Mutations in a minibinder against a DUF3846 protein

The target is a DUF3846 domain-containing protein from Bacillota.

Target sequence: MLVIRKDPGQPPELVVMENTLEALQQAVGGYIETVSFCEDALVICNEEGLLMGLPYNCDFLGISFVGPILIVGVDGDEMCSLDDGNAALLLHMLGRAAP

Starting binder sequence: MRFLIPLNRSKSKGRPPELIFAVIEDGEYTFYTLRELRENGFDPESPEVLEMIDRGIDLLEAMGVNLNGLSREEARELMRRKMAELQ

Predicted complex (target, then binder):
């Protein structure tokens, strides 16, 4: 599954990961929370990131995120790879927001 | 010159964010969802579209403007006012 990974203090990057709950939880370091922001993509972050004291990461669409985050594709109610065009666009946007 | 500004149109922090794009060309504003942007010929993998985004973000930074949480009409009016101040 092609996704965007953005870690605190790091530029965003495109990575391939398994489409499993286990892989998602390991990437964010705990239980996941999803933030839908358009029809075909969402942000995945740590549900307890503030409680765990995870470091500030970035702002995206006026929302402050802490800890590692992912941007993943959505098809209906299933997570999937980002479309290549969406991936390029979102990667560029996130790189401008979180240098 | 064309500008492409990604923004969140949700007015309230209690509501989910909603990504939209403002395309500005010759003082005219058109608002697109991500799907509509692509359907209207803006190829997200093209260097031109990415440069339009850079120009849009740079424009907002130079003007000191934040469009997130504004309605389409509020965003248009704020931009119109700020652009007039730069003349």
């Amino acid at each position: 599954m092609l996704v965007i990974r953005k870690d605190p203090g790091q530029p965003p990057e495109l990575v391939v990961m398994e489409n499993t709950l286990e892989a998602l939880q390991q990437a964010v370091g705990g239980y996941i929370e999803t933030v839908s922001f358009c029809e075909d993509a969402l942000v995945i972050c740590n549900e307890e990131g503030l409680l765990m004291g995870l470091p500030y990461n970035c702002d995206f669409l006026g929302i402050s995120f802490v800890g590692p985050i992912l941007i993943v594709g959505v098809d209906g109610d299933e997570m999937c790879s980002l479309d290549d065009g969406n991936a390029a666009l979102l990667l560029h946007m996130l790189g401008r927001a979180a240098p | 010159m064309r500008f492409l500004i990604p923004l969140n149109r949700s007015k309230s922090k209690g509501r989910p964010p909603e990504l939209i794009f403002a395309v500005i060309e010759d003082g005219e504003y058109t608002f697109y969802t991500l799907r509509e942007l692509r359907e209207n010929g803006f190829d997200p993998e093209s260097p031109e579209v990415l440069e339009m985004i850079d120009r849009g973000i740079d424009l907002l930074e130079a003007m000191g403007v934040n469009l997130n949480g504004l309605s389409r009409e509020e965003a248009r009016e704020l931009m119109r006012r700020k652009m007039a101040e730069l003349q």

Nothing here is measured in a lab: the structures are predicted, and each effect is judged from the computed interface.

Round 1. With the starting binder as the parent sequence, what does the loop mutation N68Y do?

Prediction: The variant scores below the parent sequence and is dropped. Binder N68 rests against target L61, whereas the tyrosine lies against neighbouring G62. A bulky ring seems a poor substitute for the small amide beside this target loop.

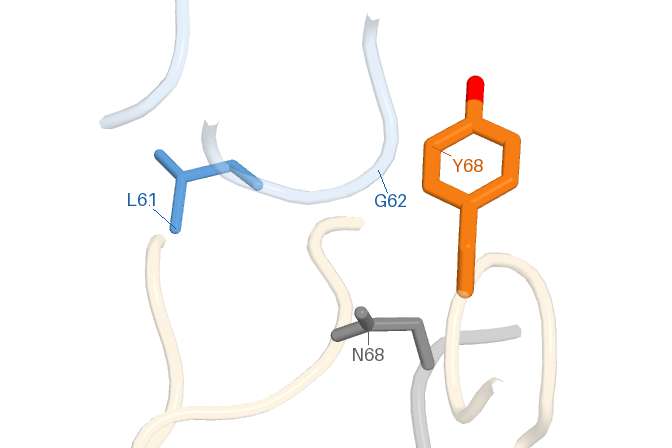
Binder mutation N68Y, with the old side chain in gray, the new one in orange, and target L61 and G62 in blue. Throughout, dashed lines are the polar contacts of just the one model drawn; the description keeps to bonds found in a majority of the models.

Round 2. What happens when F21Y adds a hydroxyl to the binder's second strand?

Prediction: The two designs come out about level, so F21 stays. The phenylalanine touches target L89 and M93, while the tyrosine keeps only L89. Elsewhere, binder L19 gains a contact with target C38, and binder R35 loses its salt bridge to target E39. These and other shifts may offset one another.

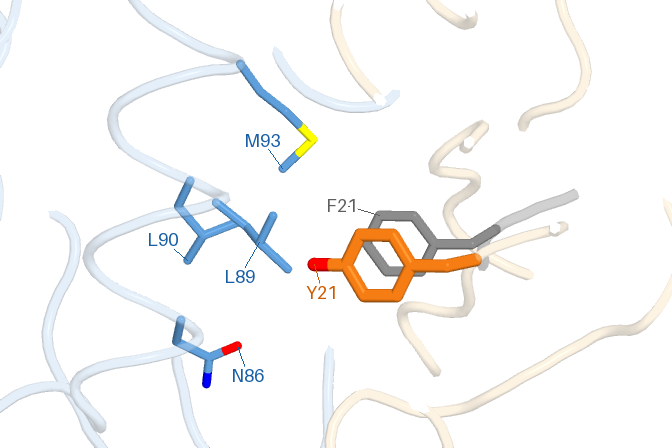
F21Y beside target N86, L89, L90 and M93.

Round 3. How does E61W, in the binder's second helix, affect the interface?

Prediction: The modelled interface deteriorates, and the mutation is set aside. Binder E61 forms a salt bridge with target R96, but the tryptophan finds no lasting partner. Its large surface apparently offers nothing to replace the charge pair.

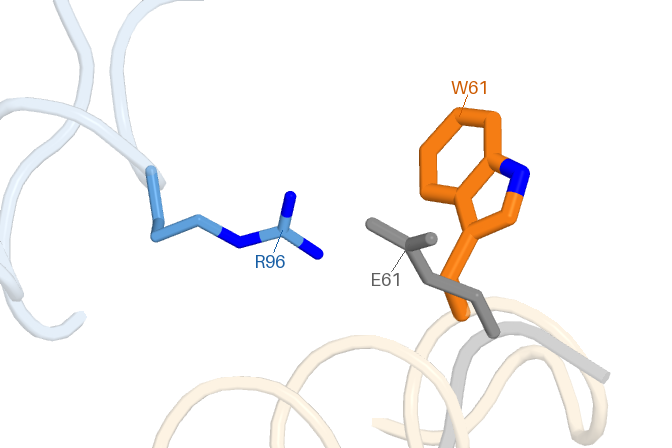
E61W with target R96.

Round 4. On the same helix, what is the effect of D58A?

Prediction: This variant is expected to be a weaker binder, so D58 remains. The aspartate also pairs with target R96, which alanine only grazes. Together with round 3, this suggests that the arginine favors acidic neighbours.

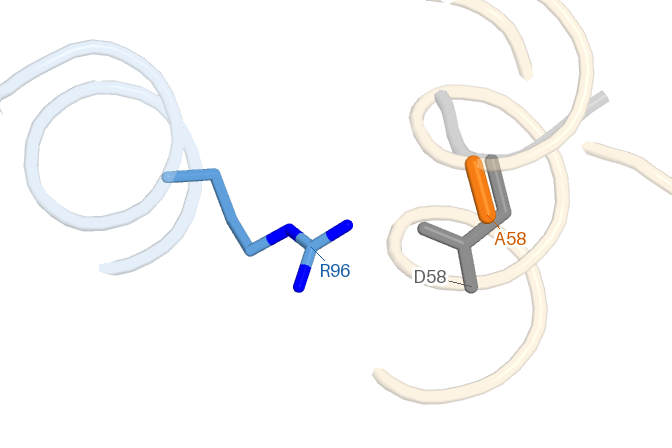
D58A with target R96.

Round 5. What follows from reversing a charge in a binder loop with E45R?

Prediction: The result is essentially a tie, and the parent sequence stands. Binder E45 lies against target D84 and G85, and the arginine retains only D84. Meanwhile, binder R38 trades its salt bridge with target D83 for one with target D40. Placing a positive charge near an acid brings no evident net benefit here.

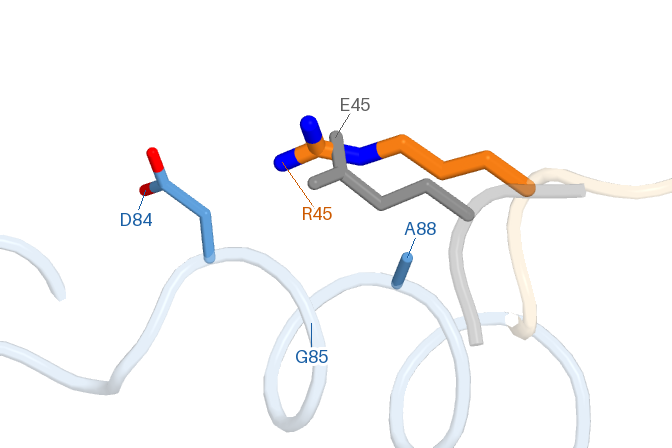
E45R near target D84, G85 and A88.

Round 6. How does the binder fare with R38A in its first helix?

Prediction: It falls far behind the parent sequence, and R38 is retained. The arginine makes a salt bridge to target D83 and a hydrogen bond to target N86, neither of which a methyl group can supply. The variant cannot be placed reliably on the target, suggesting that these polar links anchor the binder.

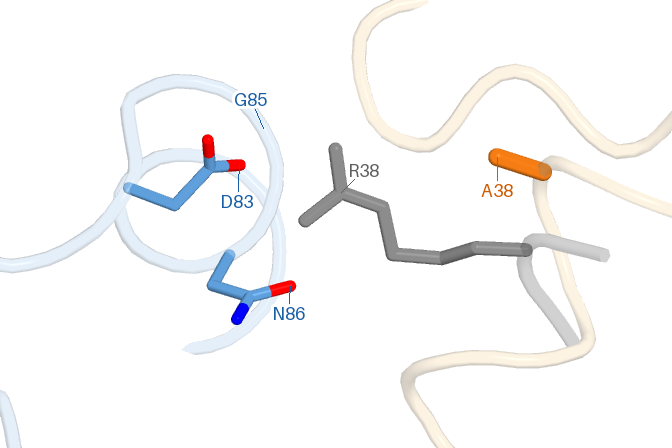
R38A with target D83, G85 and N86.

Round 7. Back in the binder loop, what does E45M do?

Prediction: The variant scores about the same as the parent sequence and is not adopted. Methionine keeps the contact with target G85 and gives up the one with D84. A negative charge therefore seems dispensable at binder position 45.

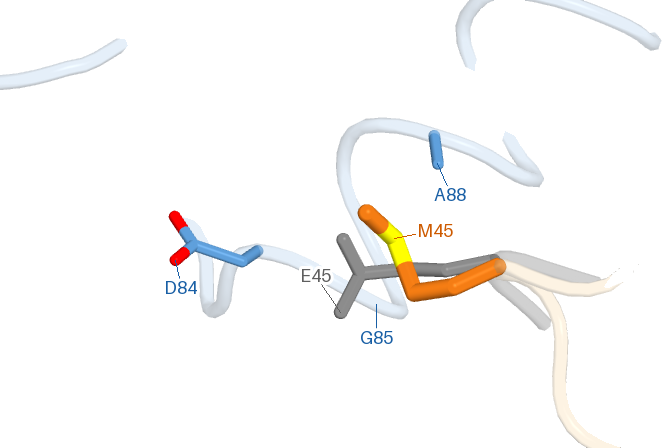
E45M near target D84, G85 and A88.

Round 8. And what about E45S at that position?

Prediction: Serine comes out behind in the prediction, so E45 stays. The contacts with target D84 and G85 fade, with nothing consistent in their place. Glutamate, arginine and methionine all reach the target and fare alike, so length probably matters more than charge.

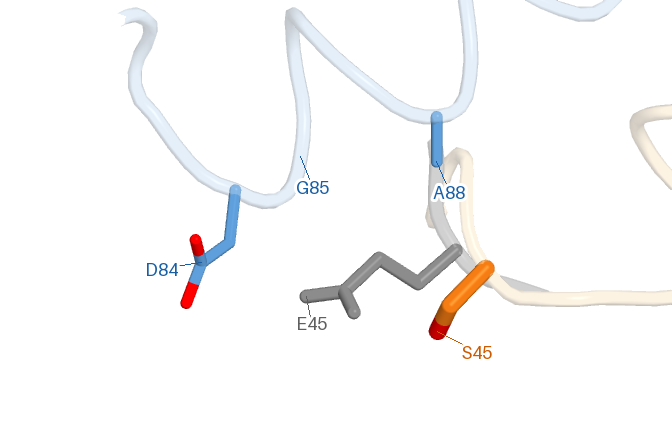
E45S near target D84, G85 and A88.

Round 9. What is the effect of L7R in the binder's first strand?

Prediction: The variant scores far below the parent sequence and is discarded. Binder L7 only brushes target L61, yet with arginine no dependable model of the complex emerges. So faint a contact does not explain the loss. The charge may instead disturb the binder's own hydrophobic packing.

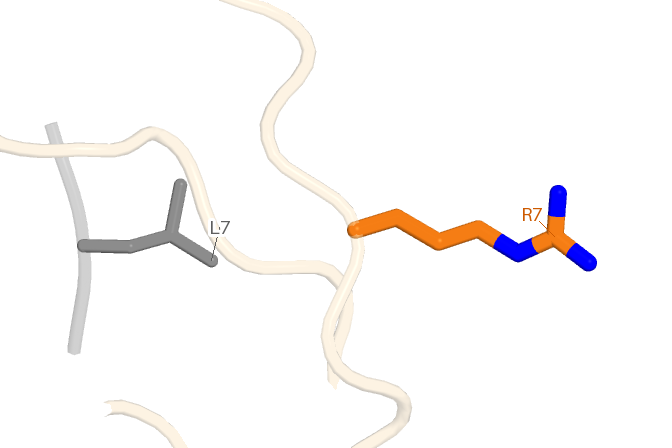
L7R, with the variant laid onto the parent's pose and no target residue close enough to draw.

Round 10. What happens with I53R in the binder's second helix?

Prediction: Much weaker binding is expected, and I53 is kept. The isoleucine sits against target L89 and H92, while the arginine variant's placement is uncertain. A likely cause is the cost of putting a long, charged side chain where a compact nonpolar one meets the target helix.

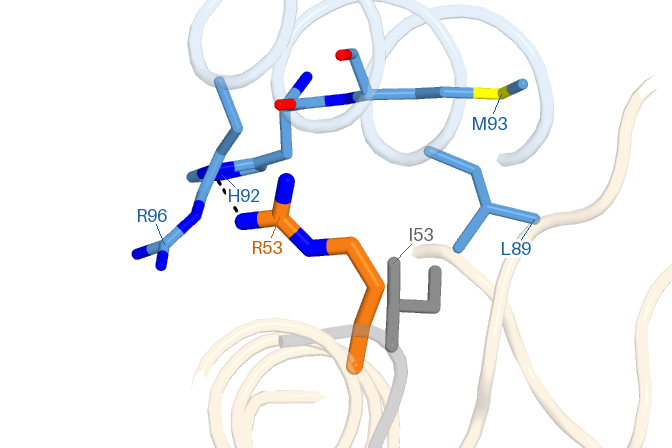
I53R with target L89, H92, M93 and R96.

Round 11. How does L19R, in the binder's second strand, compare with the parent sequence?

Prediction: The modelled interface deteriorates sharply, so L19 remains. This leucine forms a backbone-to-backbone hydrogen bond with target F37 and nestles among target F37, L61 and M93. The variant has no trustworthy bound arrangement. Burying a charge in that oily patch is probably costly and could also disrupt the strand pairing.

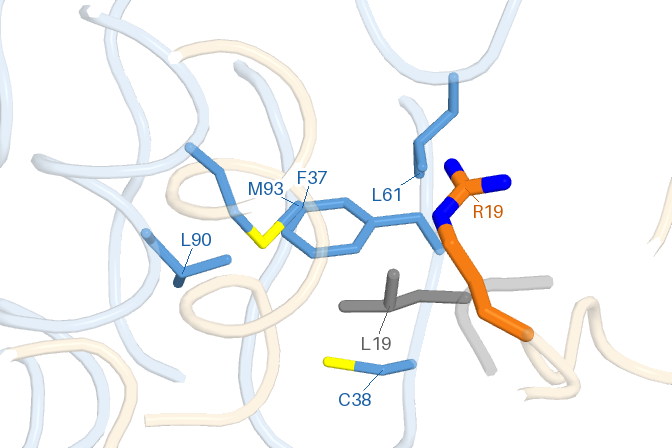
L19R laid onto the parent's pose, with target F37, C38, L61, L90 and M93.

Round 12. What does an aromatic ring do in the binder loop mutation P17F?

Prediction: Little changes, and the parent sequence stands. Binder P17 touches target V35, F37 and I63. Phenylalanine keeps these partners and adds target L61. The site appears to have room for a larger nonpolar group, but the extra contact yields no clear advantage.

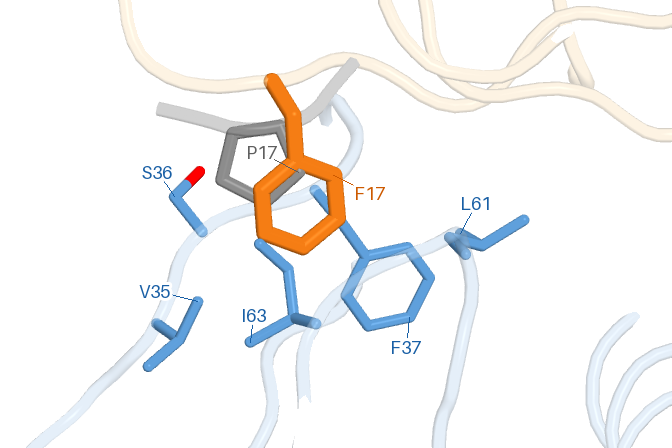
P17F beside target V35, S36, F37, L61 and I63.

Round 13. What comes of L50F in the binder's second helix?

Prediction: The variant comes out ahead and becomes the parent sequence. Binder L50 leans on target H92 and makes a backbone hydrogen bond to it. Phenylalanine preserves both interactions and reaches target A88, which binder E45 now touches too. The broader ring plausibly covers the target helix more fully.

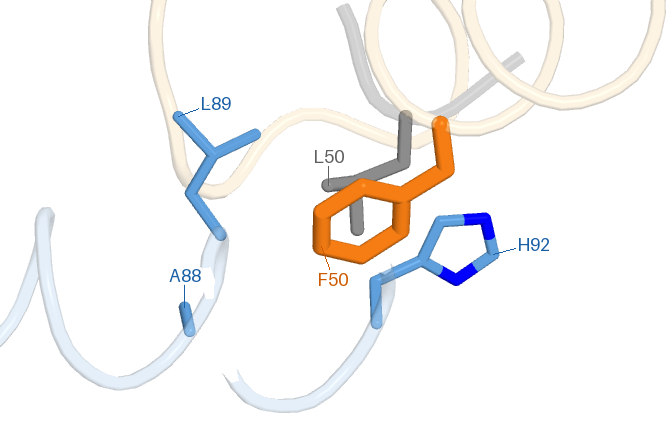
L50F with target A88, L89 and H92.

Round 14. With F50 in place, what does N8L do in the binder's first strand?

Prediction: It scores far below the parent sequence and is dropped. Binder N8 touches target L61 and hydrogen-bonds to its backbone. Leucine contacts target F37 and L61, but its side chain cannot make that bond. Binder P17 also loses target I63, while binder I53 gains target M93. The added nonpolar contacts apparently cannot replace a well-placed hydrogen bond.

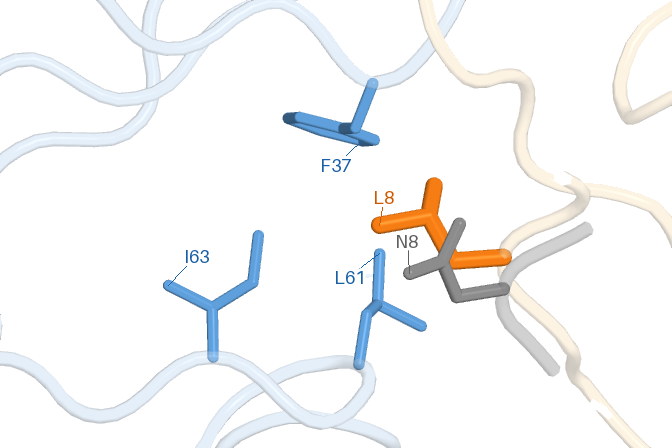
N8L beside target F37, L61 and I63.

Round 15. How does the same parent sequence respond to the loop mutation N68R?

Prediction: The variant is expected to bind more weakly, so N68 stays. Here the asparagine only skims target L61 and G62, and arginine holds no persistent contact, although binder P17 picks up target L61. These small changes do not clearly account for the decline.

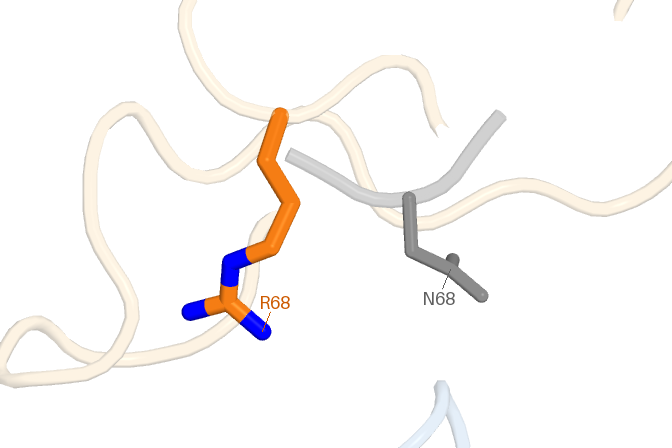
N68R, with the old binder laid onto the new pose and no target residue close enough to draw.

Round 16. What is the effect of L7F in the binder's first strand?

Prediction: The modelled interface improves greatly, and L7F joins L50F in the parent sequence. Like leucine, the phenylalanine has only a glancing contact with target L61, while binder N68 now settles against target G62. Direct contacts hardly explain so large a gain. Given the opposite result with arginine, position 7 may support the binder's fold through hydrophobic packing and so help position nearby residues.

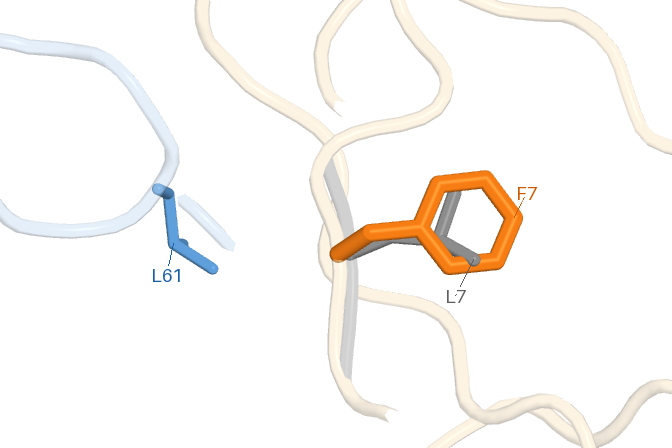
L7F with target L61.

Round 17. Now that the binder carries F7 as well as F50, what does N68R do?

Prediction: The variant lands far behind the parent sequence and is not kept. Binder N68 rests against target L61 and G62. Arginine loses L61 but stays against G62 and hydrogen-bonds to its backbone, and binder R35 gains packing against target E39. These contacts leave the size of the drop unexplained. Since every larger replacement at position 68 scores lower, a compact residue may fit best.

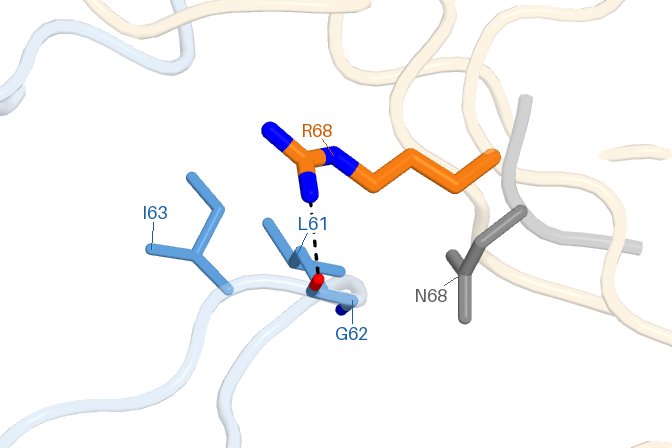
N68R beside target L61, G62 and I63.

The best design overall carries L7F and L50F. It scores far above the starting binder, and its interface is predicted with confidence.

Final binder sequence: MRFLIPFNRSKSKGRPPELIFAVIEDGEYTFYTLRELRENGFDPESPEVFEMIDRGIDLLEAMGVNLNGLSREEARELMRRKMAELQ

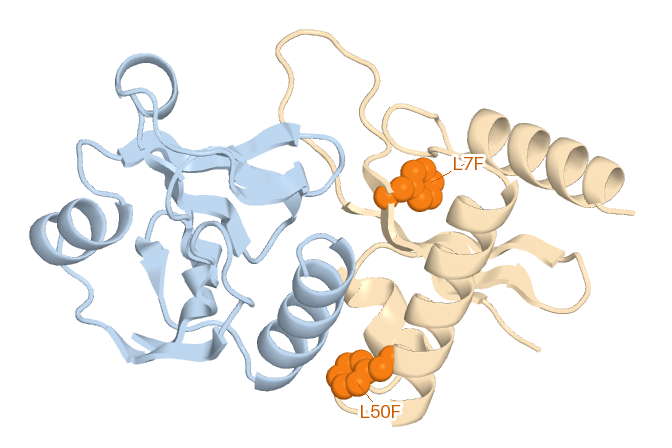
The final complex, with the target in pale blue, the binder in pale orange, and the side chains changed by L7F and L50F as orange spheres.

Against this target, the predictions favor a nonpolar centre held by specific polar links. Binder L19 pairs with the backbone of target F37 and fills the patch formed by target F37, L61 and M93, while binder I53 meets target L89 and H92. Both positions appear to need hydrophobic side chains, and binder P6, P17 and F21 extend that surface. Phenylalanine is preferred to leucine at binder position 50, where it covers target A88, L89 and H92, and at position 7, where its benefit is probably indirect.

Around that centre, the favored binder residues are N8 for the backbone of target L61, R38 for target D83 and N86, and a compact N68 beside target L61 and G62. Target R96 suits acidic partners: binder D54 and D58 pair with it in the final model, and E61 does so in the starting one. Binder position 45 accepts long side chains of differing charge. The predictions argue against arginine at binder positions 7, 19 and 53, bulky residues at 68, a short side chain at 45, and exchanging the polar links at 8, 38, 58 or 61 for nonpolar groups.